User: I want to learn what makes a small binder better against the PTS lactose/cellobiose transporter subunit IIA from Dielma fastidiosa. Here are the two chains.

Target: MDLELQLKTAMKMISLSGDGRCQIQTALNYMMEGKIDAAADELNKANELIKEAHIIQTQVIQKAMAKENKESAELLFAHAQDTLMTINSEYNTAVQMMAMYQLLNARLCRLEDALFEKDK
Starting binder: SAMYAEGMRLARRLKKVLRRIEEAGGDDDDEELNDEDLALILEIMPYFDRAIANGRPKLIDDVADAL

Computed backbone of the complex, before any changes:
């Protein structure tokens, strides 16, 4: 595999991870607006992009084990793996934030309902 | 934009590296990356990080397409 192809493959991992991060940030913004269904949709899109990047990572690792890849591109690929793993962690955190928001919001709604009934 | 221009300058420098390696005919020898070439890769990495942080991952695709 030539050096150009190896570098472009690593760049694609990085860009797919970045695309996923854009969806994660959009989902976090929807959560702050209380739009939970829209946030969940954006997180699903982010997960699909992250899965696509993981497929590329697996293919590159398999080629490296067969000694098909040139060692000269390994520096950028290591960065691509770091980028992918960091953004995957951001995804996992965002999912937990959504669950926590849903629980807190449900408790707030019950308190607001109780207060409204009391004041009538 | 300034970030796009920065990316294209990096892509042109990387393209010169790829052309030099291709013209050397060394598909049997990858160790033709010298210290300056590796320093270029180390410059490209924080550029990609900034592109992602600014919500502009398409800039990375633009660099790849320019090679």

How does the starting design sit?

Model: It is a 67-residue minibinder with three helices, modelled against helical surfaces of the target. Everything I say about poses, contacts and outcomes is computed by a structure prediction model, and no experiment has checked it.

In the starting pose, the binder's helix 1 places L14 on the target's L7 and L18 on L3 and E4. Helix 2 runs along a second stretch: L33 on S72, I41 on L75 and L76, L42 on L75, M45 on H79, F48 among M11, I14 and L76, and I52 against G18, R21 and I87. D49 adds a hydrogen bond to H79. On helix 3, P57 sits on G18, D19 and C22, I60 on M11, I14 and S15, and both V63 and A64 on M11. D61 pairs with K12 and hydrogen-bonds to S15. The C-terminal L67 covers K8 and M11. So the interface is mostly greasy, with a few polar anchors.

User: Start with helix 3. Estimate whether V63F improves, impairs, or maintains binding.

Model: It likely improves binding, so V63F joins the working design. V63 lies against the target's M11, and F63 does the same. The contact partner doesn't change, but the side chain does: phenylalanine is larger and aromatic, and probably covers more of the methionine than valine can.

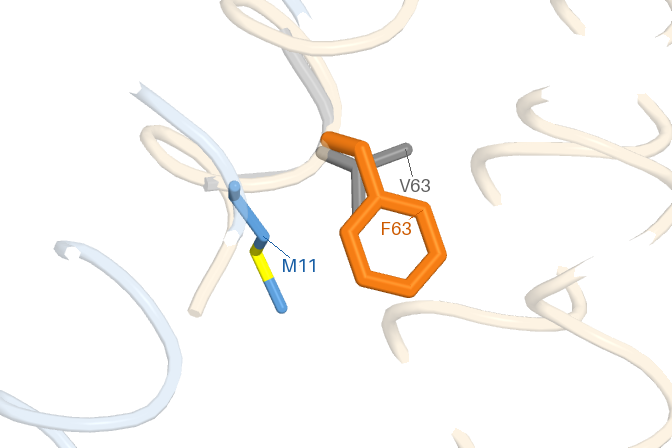
Close-up of V63F beside target residue M11, with the old side chain in gray, the new one in orange and the target in blue. These views use one predicted model apiece and draw its polar contacts as dashes; only those that persist from model to model count as bonds in the text.

User: Now helix 2. Could I41Q give the binder a tighter hold on the target?

Model: No, a looser hold is predicted, and I41 stays. I41 rests firmly on the target's L75. Q41 only grazes L7, S72, L75 and L76. The mutant does pick up contacts elsewhere: L18 reaches L7, D37 hydrogen-bonds to S72, and L38 settles on E71. These don't rescue the prediction. A likely reason is that glutamine's polar end is a poor match for a patch rich in leucine.

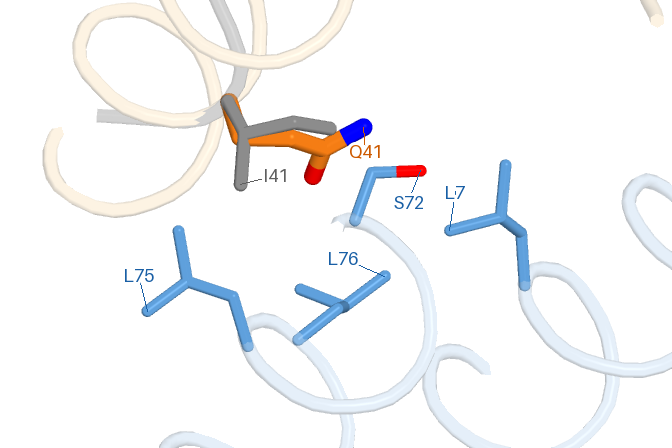
Close-up of I41Q with target residues L7, S72, L75 and L76.

User: Consider a triple mutant, L18I/L42P/A53Y. If it were adopted, would it be worth keeping for binding purposes?

Model: No, predicted binding declines sharply with it, and the working design is unchanged. Before the edits, L18 covers L3 and E4, L42 sits on L75, and A53 just brushes R21. Afterwards the model finds no placement it trusts, so there are no new contacts to read. Proline tends to break a helix, and L42P puts one inside helix 2, which may contribute. Still, the three edits come together, and this mutant can't say which one does the damage.

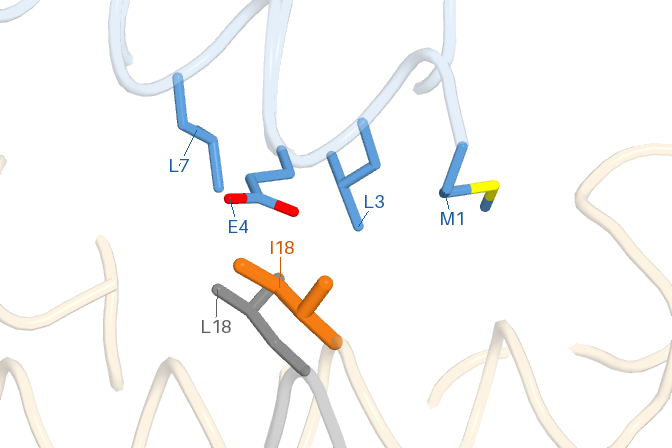
Close-up of L18I, one edit of the triple mutant, with target residues M1, L3, E4 and L7.

User: Another triple, all on helix 2: E31R/L38P/I52M. If you tried it in the binder, what outcome for binding would you anticipate?

Model: A steep decline, by prediction, so none of the three is carried forward. E31 and L38 start with only light touches, on K70 and L75. I52 does more, lying on G18 and R21 with its backbone hydrogen-bonded to R21. In the mutant, all of this is lost to an uncertain pose. Two suspects are a proline within the helix and an arginine brought near the target's positively charged K70, but nothing here separates them from I52M.

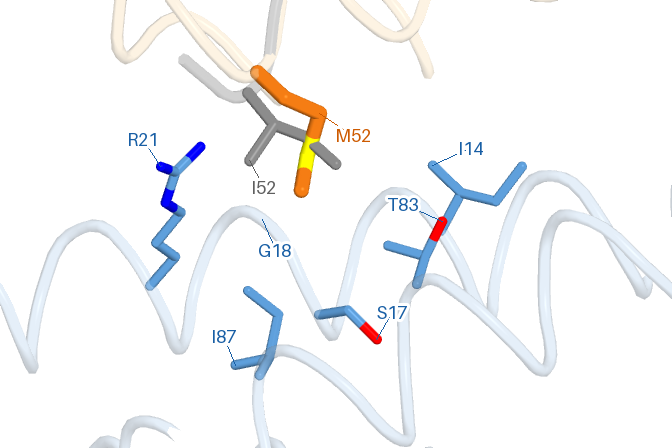
Close-up of I52M, one edit of the triple mutant, with target residues I14, S17, G18, R21, T83 and I87.

User: Back to helix 1 with a single edit. Estimate whether L18D improves, impairs, or maintains binding.

Model: It likely impairs binding, and badly, so L18 stays. L18 lays a nonpolar side chain over the target's L3 and E4. D18 instead brings a negative charge close to E4, which is also negative. The probable cost is twofold: the greasy contact with L3 goes, and two like charges face each other. Because this edit stands alone, the predicted loss belongs to position 18.

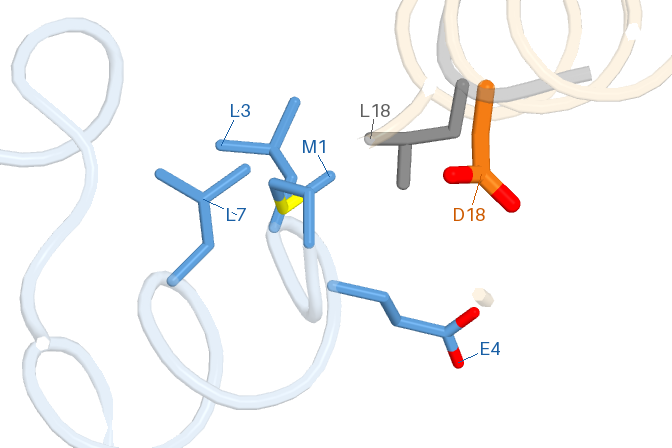
Close-up of L18D with target residues M1, L3, E4 and L7.

User: Could D28E/E31D/F63I give the binder a tighter hold on the target?

Model: No, the hold is predicted to stay similar, and the working design keeps D28, E31 and F63. D28, in the loop before helix 2, merely brushes K70; E28 gains a hydrogen bond to K70 through its backbone. E31 also brushes K70, and the shorter D31 loses that touch. I63 still sits on M11, as F63 does. The small gain and small loss near K70 may offset each other, though a triple mutant can't prove it.

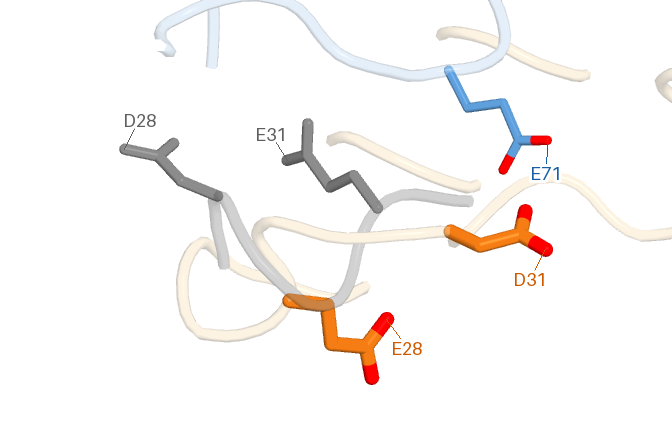
Close-up of E31D and D28E near target residue E71, with the old binder laid onto the new pose.

User: Next to that, on helix 3: if A64N were adopted, would it be worth keeping for binding purposes?

Model: No, predicted binding falls a long way with it, and A64 remains. A64 is a small, nonpolar residue lying against the target's M11. With N64, the model no longer settles on a reliable pose. Asparagine is both bulkier and more polar than alanine, so it probably suits this close, greasy spot poorly. The mutant can't tell us whether size or polarity matters more.

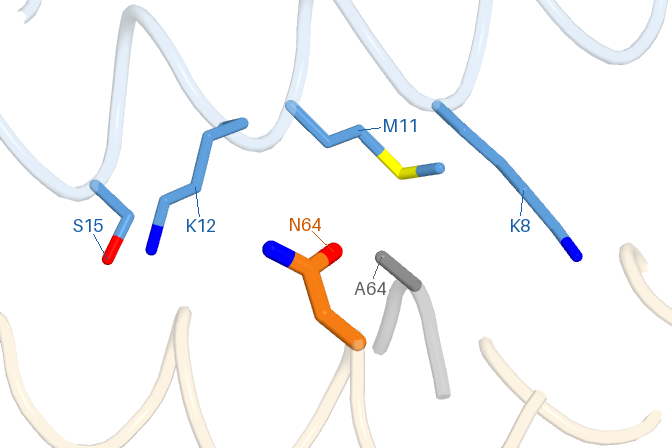
Close-up of A64N with target residues K8, M11, K12 and S15.

User: If you tried F63L in the binder, what outcome for binding would you anticipate?

Model: Essentially no change is predicted, so F63 stays. F63 lies on M11, and L63 keeps that contact. Leucine gives up the aromatic ring but is still a sizeable nonpolar side chain, which is probably enough here. The I63 seen earlier points the same way, although it came with two other edits.

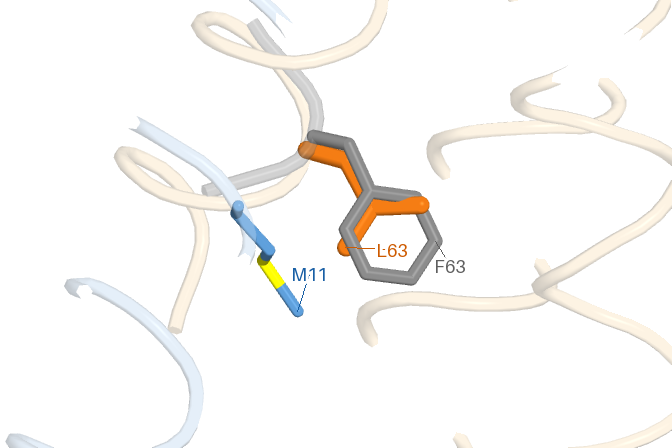
Close-up of F63L with target residue M11.

User: Now one edit on each helix. Estimate whether I21L/I41G/I60P improves, impairs, or maintains binding.

Model: It likely impairs binding, by a wide margin, and the working design stands. I21 only skims L3, but I41 sits on L75, and I60 nestles among M11, I14 and S15. The mutant has no dependable pose. I41G removes a whole nonpolar side chain, and I60P puts a helix-breaking residue in helix 3, so either could plausibly hurt. Their shares can't be divided, and I21L can't be judged from this.

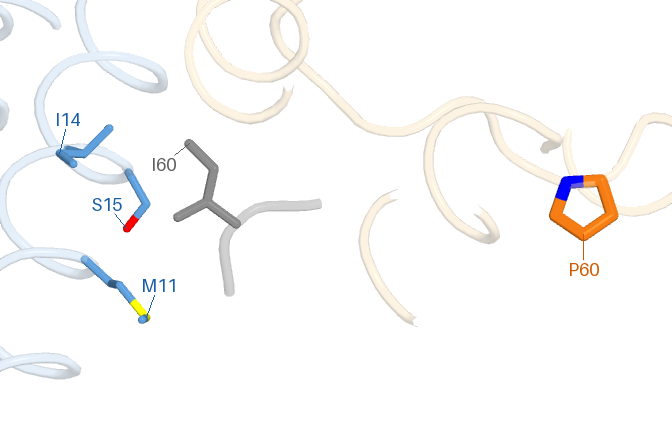
Close-up of I60P, one edit of the triple mutant, laid onto the earlier design's pose with target residues M11, I14 and S15.

User: What about the C-terminal end? Could L67W give the binder a tighter hold on the target?

Model: No, a much looser hold is predicted, and L67 stays. This is a surprise if you only count neighbours. L67 covers K8 and M11, whereas W67 covers E4, L7, K8 and M11, and its backbone hydrogen-bonds to K8. The contacts don't explain the drop. The lesson is that a bigger side chain with more partners isn't automatically a better one.

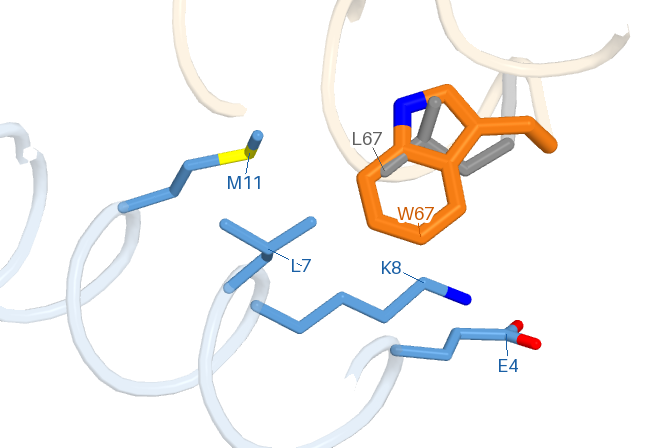
Close-up of L67W with target residues E4, L7, K8 and M11.

User: If M45I on helix 2 were adopted, would it be worth keeping for binding purposes?

Model: Yes, binding is predicted to improve with it, so I45 enters the working design alongside F63. M45 lies on L75 and H79; I45 keeps H79 but no longer rests on L75. On contacts alone that looks like a small loss, so they don't account for the gain. What we can say is that the replacement is still nonpolar and still meets H79.

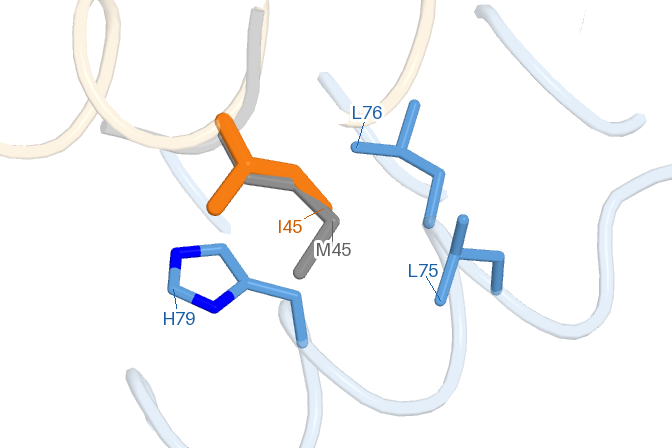
Close-up of M45I with target residues L75, L76 and H79.

User: If you tried K15E/L42Q/I52V in the binder, what outcome for binding would you anticipate?

Model: An improvement, by prediction, and all three edits are carried forward. Position 15, on helix 1, has no lasting contact with the target either before or after its charge is reversed. L42 sits on L75, while Q42 only grazes it. V52 is smaller than I52 but still lies on G18. Elsewhere, P57 now also reaches S15. The gain belongs to the set, since no mutant tests the edits singly. It does suggest that a polar residue at 42 is tolerable in this company.

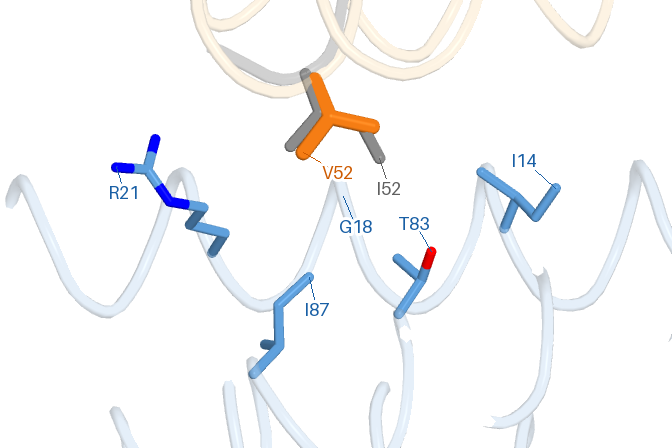
Close-up of I52V, one edit of the triple mutant, with target residues I14, G18, R21, T83 and I87.

User: Near the start of helix 2, estimate whether E31P improves, impairs, or maintains binding.

Model: It likely maintains binding, so E31 is left in place. E31 lies along K70, a pairing of opposite charges. P31 gives that up, but its backbone hydrogen-bonds to S72. One contact may stand in for the other. Proline is also easier to accept near the beginning of a helix than in its middle, which could be why this one does little harm.

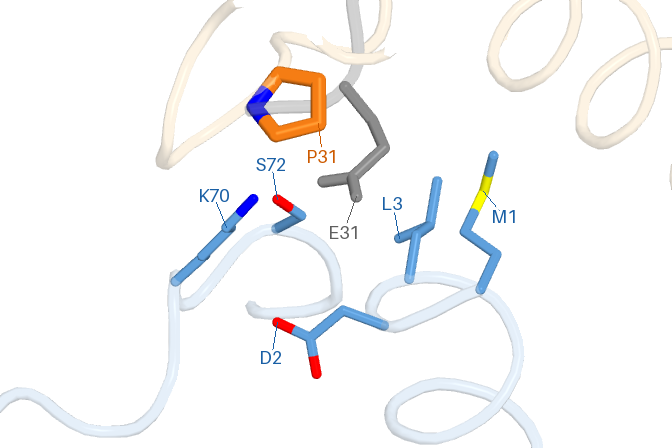
Close-up of E31P with target residues M1, D2, L3, K70 and S72.

User: Could I45S give the binder a tighter hold on the target?

Model: No, the hold is predicted to stay similar, and I45 is kept. S45 still rests on H79, as I45 does. Around it the picture looks a little poorer: E31 leaves K70, I41 leaves L75, and D30 comes near E71, another negative charge. Those shifts would suggest a loss, yet the prediction barely moves, and the contacts don't say why. Position 45 seems more forgiving than its neighbour I41.

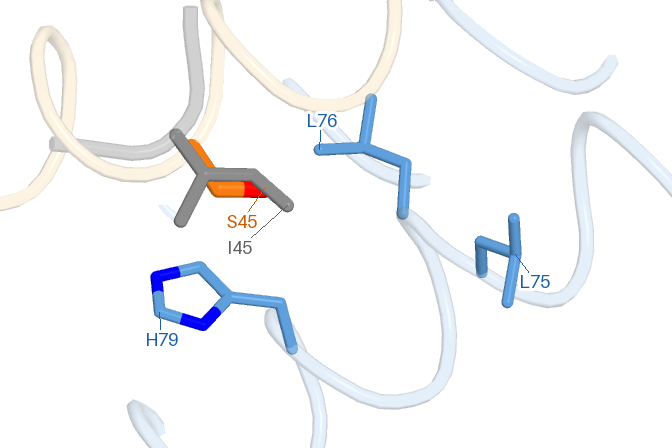
Close-up of I45S with target residues L75, L76 and H79.

User: Return to position 64. If A64G were adopted, would it be worth keeping for binding purposes?

Model: Not especially; predicted binding barely changes, and A64 stays. A64 sits on M11, while G64 only brushes K8 and M11. E31 also loses K70. Glycine removes just one methyl group, so there is little to lose. Set beside A64N, this suggests that the spot accepts a tiny residue but not a larger polar one.

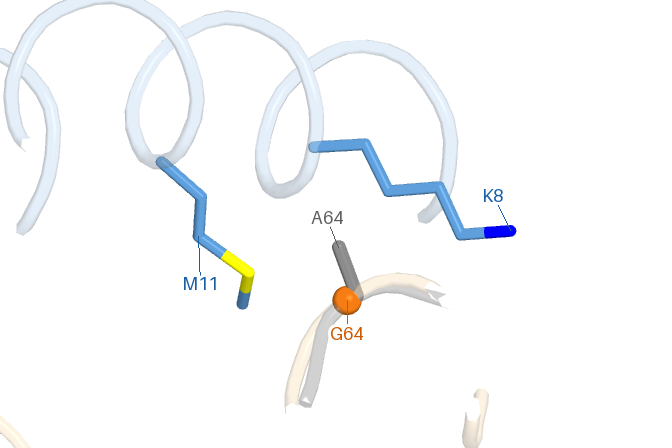
Close-up of A64G with target residues K8 and M11.

User: If you tried L38F in the binder, what outcome for binding would you anticipate?

Model: A decline, by prediction, so L38 remains. In the working design L38 has no settled contact with the target. F38 manages only a light touch on S72 and L75, and E31 lets go of K70. That last loss also occurs in I45S and A64G, where binding is predicted to hold steady, so it is unlikely to be the whole story. Phenylalanine's extra bulk may fit poorly here, but the contacts don't settle it.

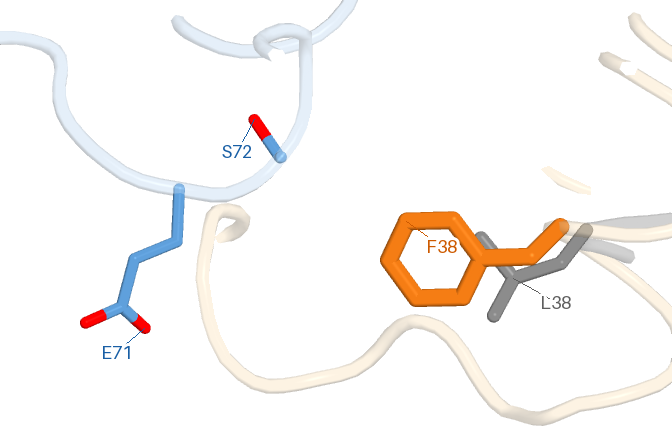
Close-up of L38F with target residues E71 and S72.

User: Estimate whether A2P/A5E/D37L improves, impairs, or maintains binding.

Model: It likely improves binding, and the working design takes all three. Positions 2 and 5, on helix 1, don't meet the target before or after. D37 doesn't either, but L37 lies on S72. Other contacts shift too: L18 reaches L7, N34 hydrogen-bonds to K70, and L38 settles on E71, while E31 leaves K70 and L33 leaves L3. D37L is the only edit that makes a contact of its own, which makes it a reasonable candidate for the gain, but no mutant isolates it.

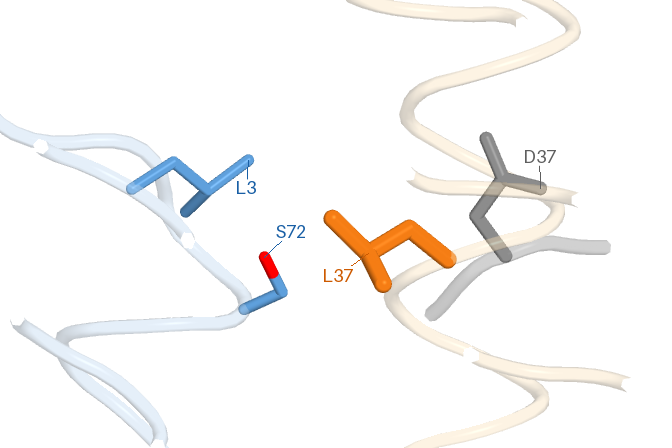
Close-up of D37L, one edit of the triple mutant, with target residues L3 and S72.

User: Could D49P give the binder a tighter hold on the target?

Model: No, a far looser hold is predicted, and D49 stays. D49 hydrogen-bonds to H79. P49 still touches H79, but only by packing against it. Contacts further off go as well: L38 from L75, P57 from S15, and L67 from M11. Proline can't replace the aspartate's hydrogen bond, and it probably also disturbs helix 2, which would fit losses spread this widely.

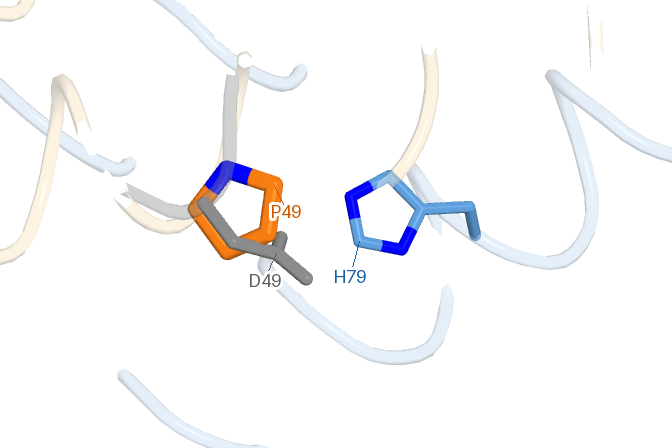
Close-up of D49P with target residue H79.

User: So which design comes out best, and how does it sit?

Model: The best is the working design as it now stands, with A2P, A5E, K15E, D37L, L42Q, M45I, I52V and V63F. It is predicted to bind far better than the start, and the model is confident of its interface.

Final binder: SPMYEEGMRLARRLEKVLRRIEEAGGDDDDEELNDELLALIQEIIPYFDRAVANGRPKLIDDFADAL

L18 covers L3, E4 and L7. Along helix 2, N34 hydrogen-bonds to K70, L37 lies on S72, L38 on E71, S72 and L75, I41 on L75 and L76, and I45 on L75, L76 and H79. F48 fills in among M11, I14 and L76, D49 holds H79, and V52 meets G18. On helix 3, P57 touches S15, G18, D19 and C22, K58 pairs with D19, and I60 sits on M11, I14 and S15. D61 pairs with K12 and hydrogen-bonds to S15, though it also lies near the like-charged D19. F63, A64 and L67 gather around M11, with L67 also on K8.

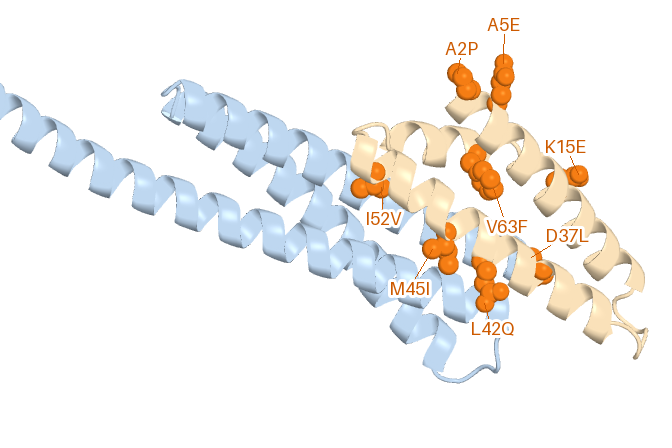
The whole final complex, with the target in pale blue, the binder in pale orange and the side chains that differ from the start as orange spheres.

User: What does this target want from a binder, then?

Model: The predictions favor nonpolar side chains over the target's leucines and M11, with a few well-placed polar contacts at the edges. At position 18, keep a nonpolar residue such as leucine over L3; an acid there faces E4. At 41, keep isoleucine on L75 and L76, since glutamine weakens the prediction. At 63, a large nonpolar residue suits M11: phenylalanine is predicted to beat valine, and leucine does about as well as phenylalanine. At 64, stay tiny, with alanine or glycine, and avoid asparagine.

Keep D49 for its hydrogen bond to H79. Keep leucine at 67 and 38, where the larger aromatics tried are predicted to do worse for reasons the contacts leave unclear. At 45, isoleucine is favored over methionine, yet serine scarcely differs from isoleucine, so don't lean hard on that position. I60, F48 and D61 look well placed, but they are less tested: I60 was changed only within a failing triple, and the other two not at all.

Treat L37, Q42 and V52 as parts of successful sets rather than proven gains. Be wary of proline inside helices 2 and 3: D49P alone is predicted to be very costly, and the triples containing L38P, L42P or I60P all fare badly, though their other edits may share the blame. Near the start of helix 2, at 31, proline appears harmless. Above all, don't judge an edit by how many neighbours it gains, because L67W gains several and is still predicted to bind much worse.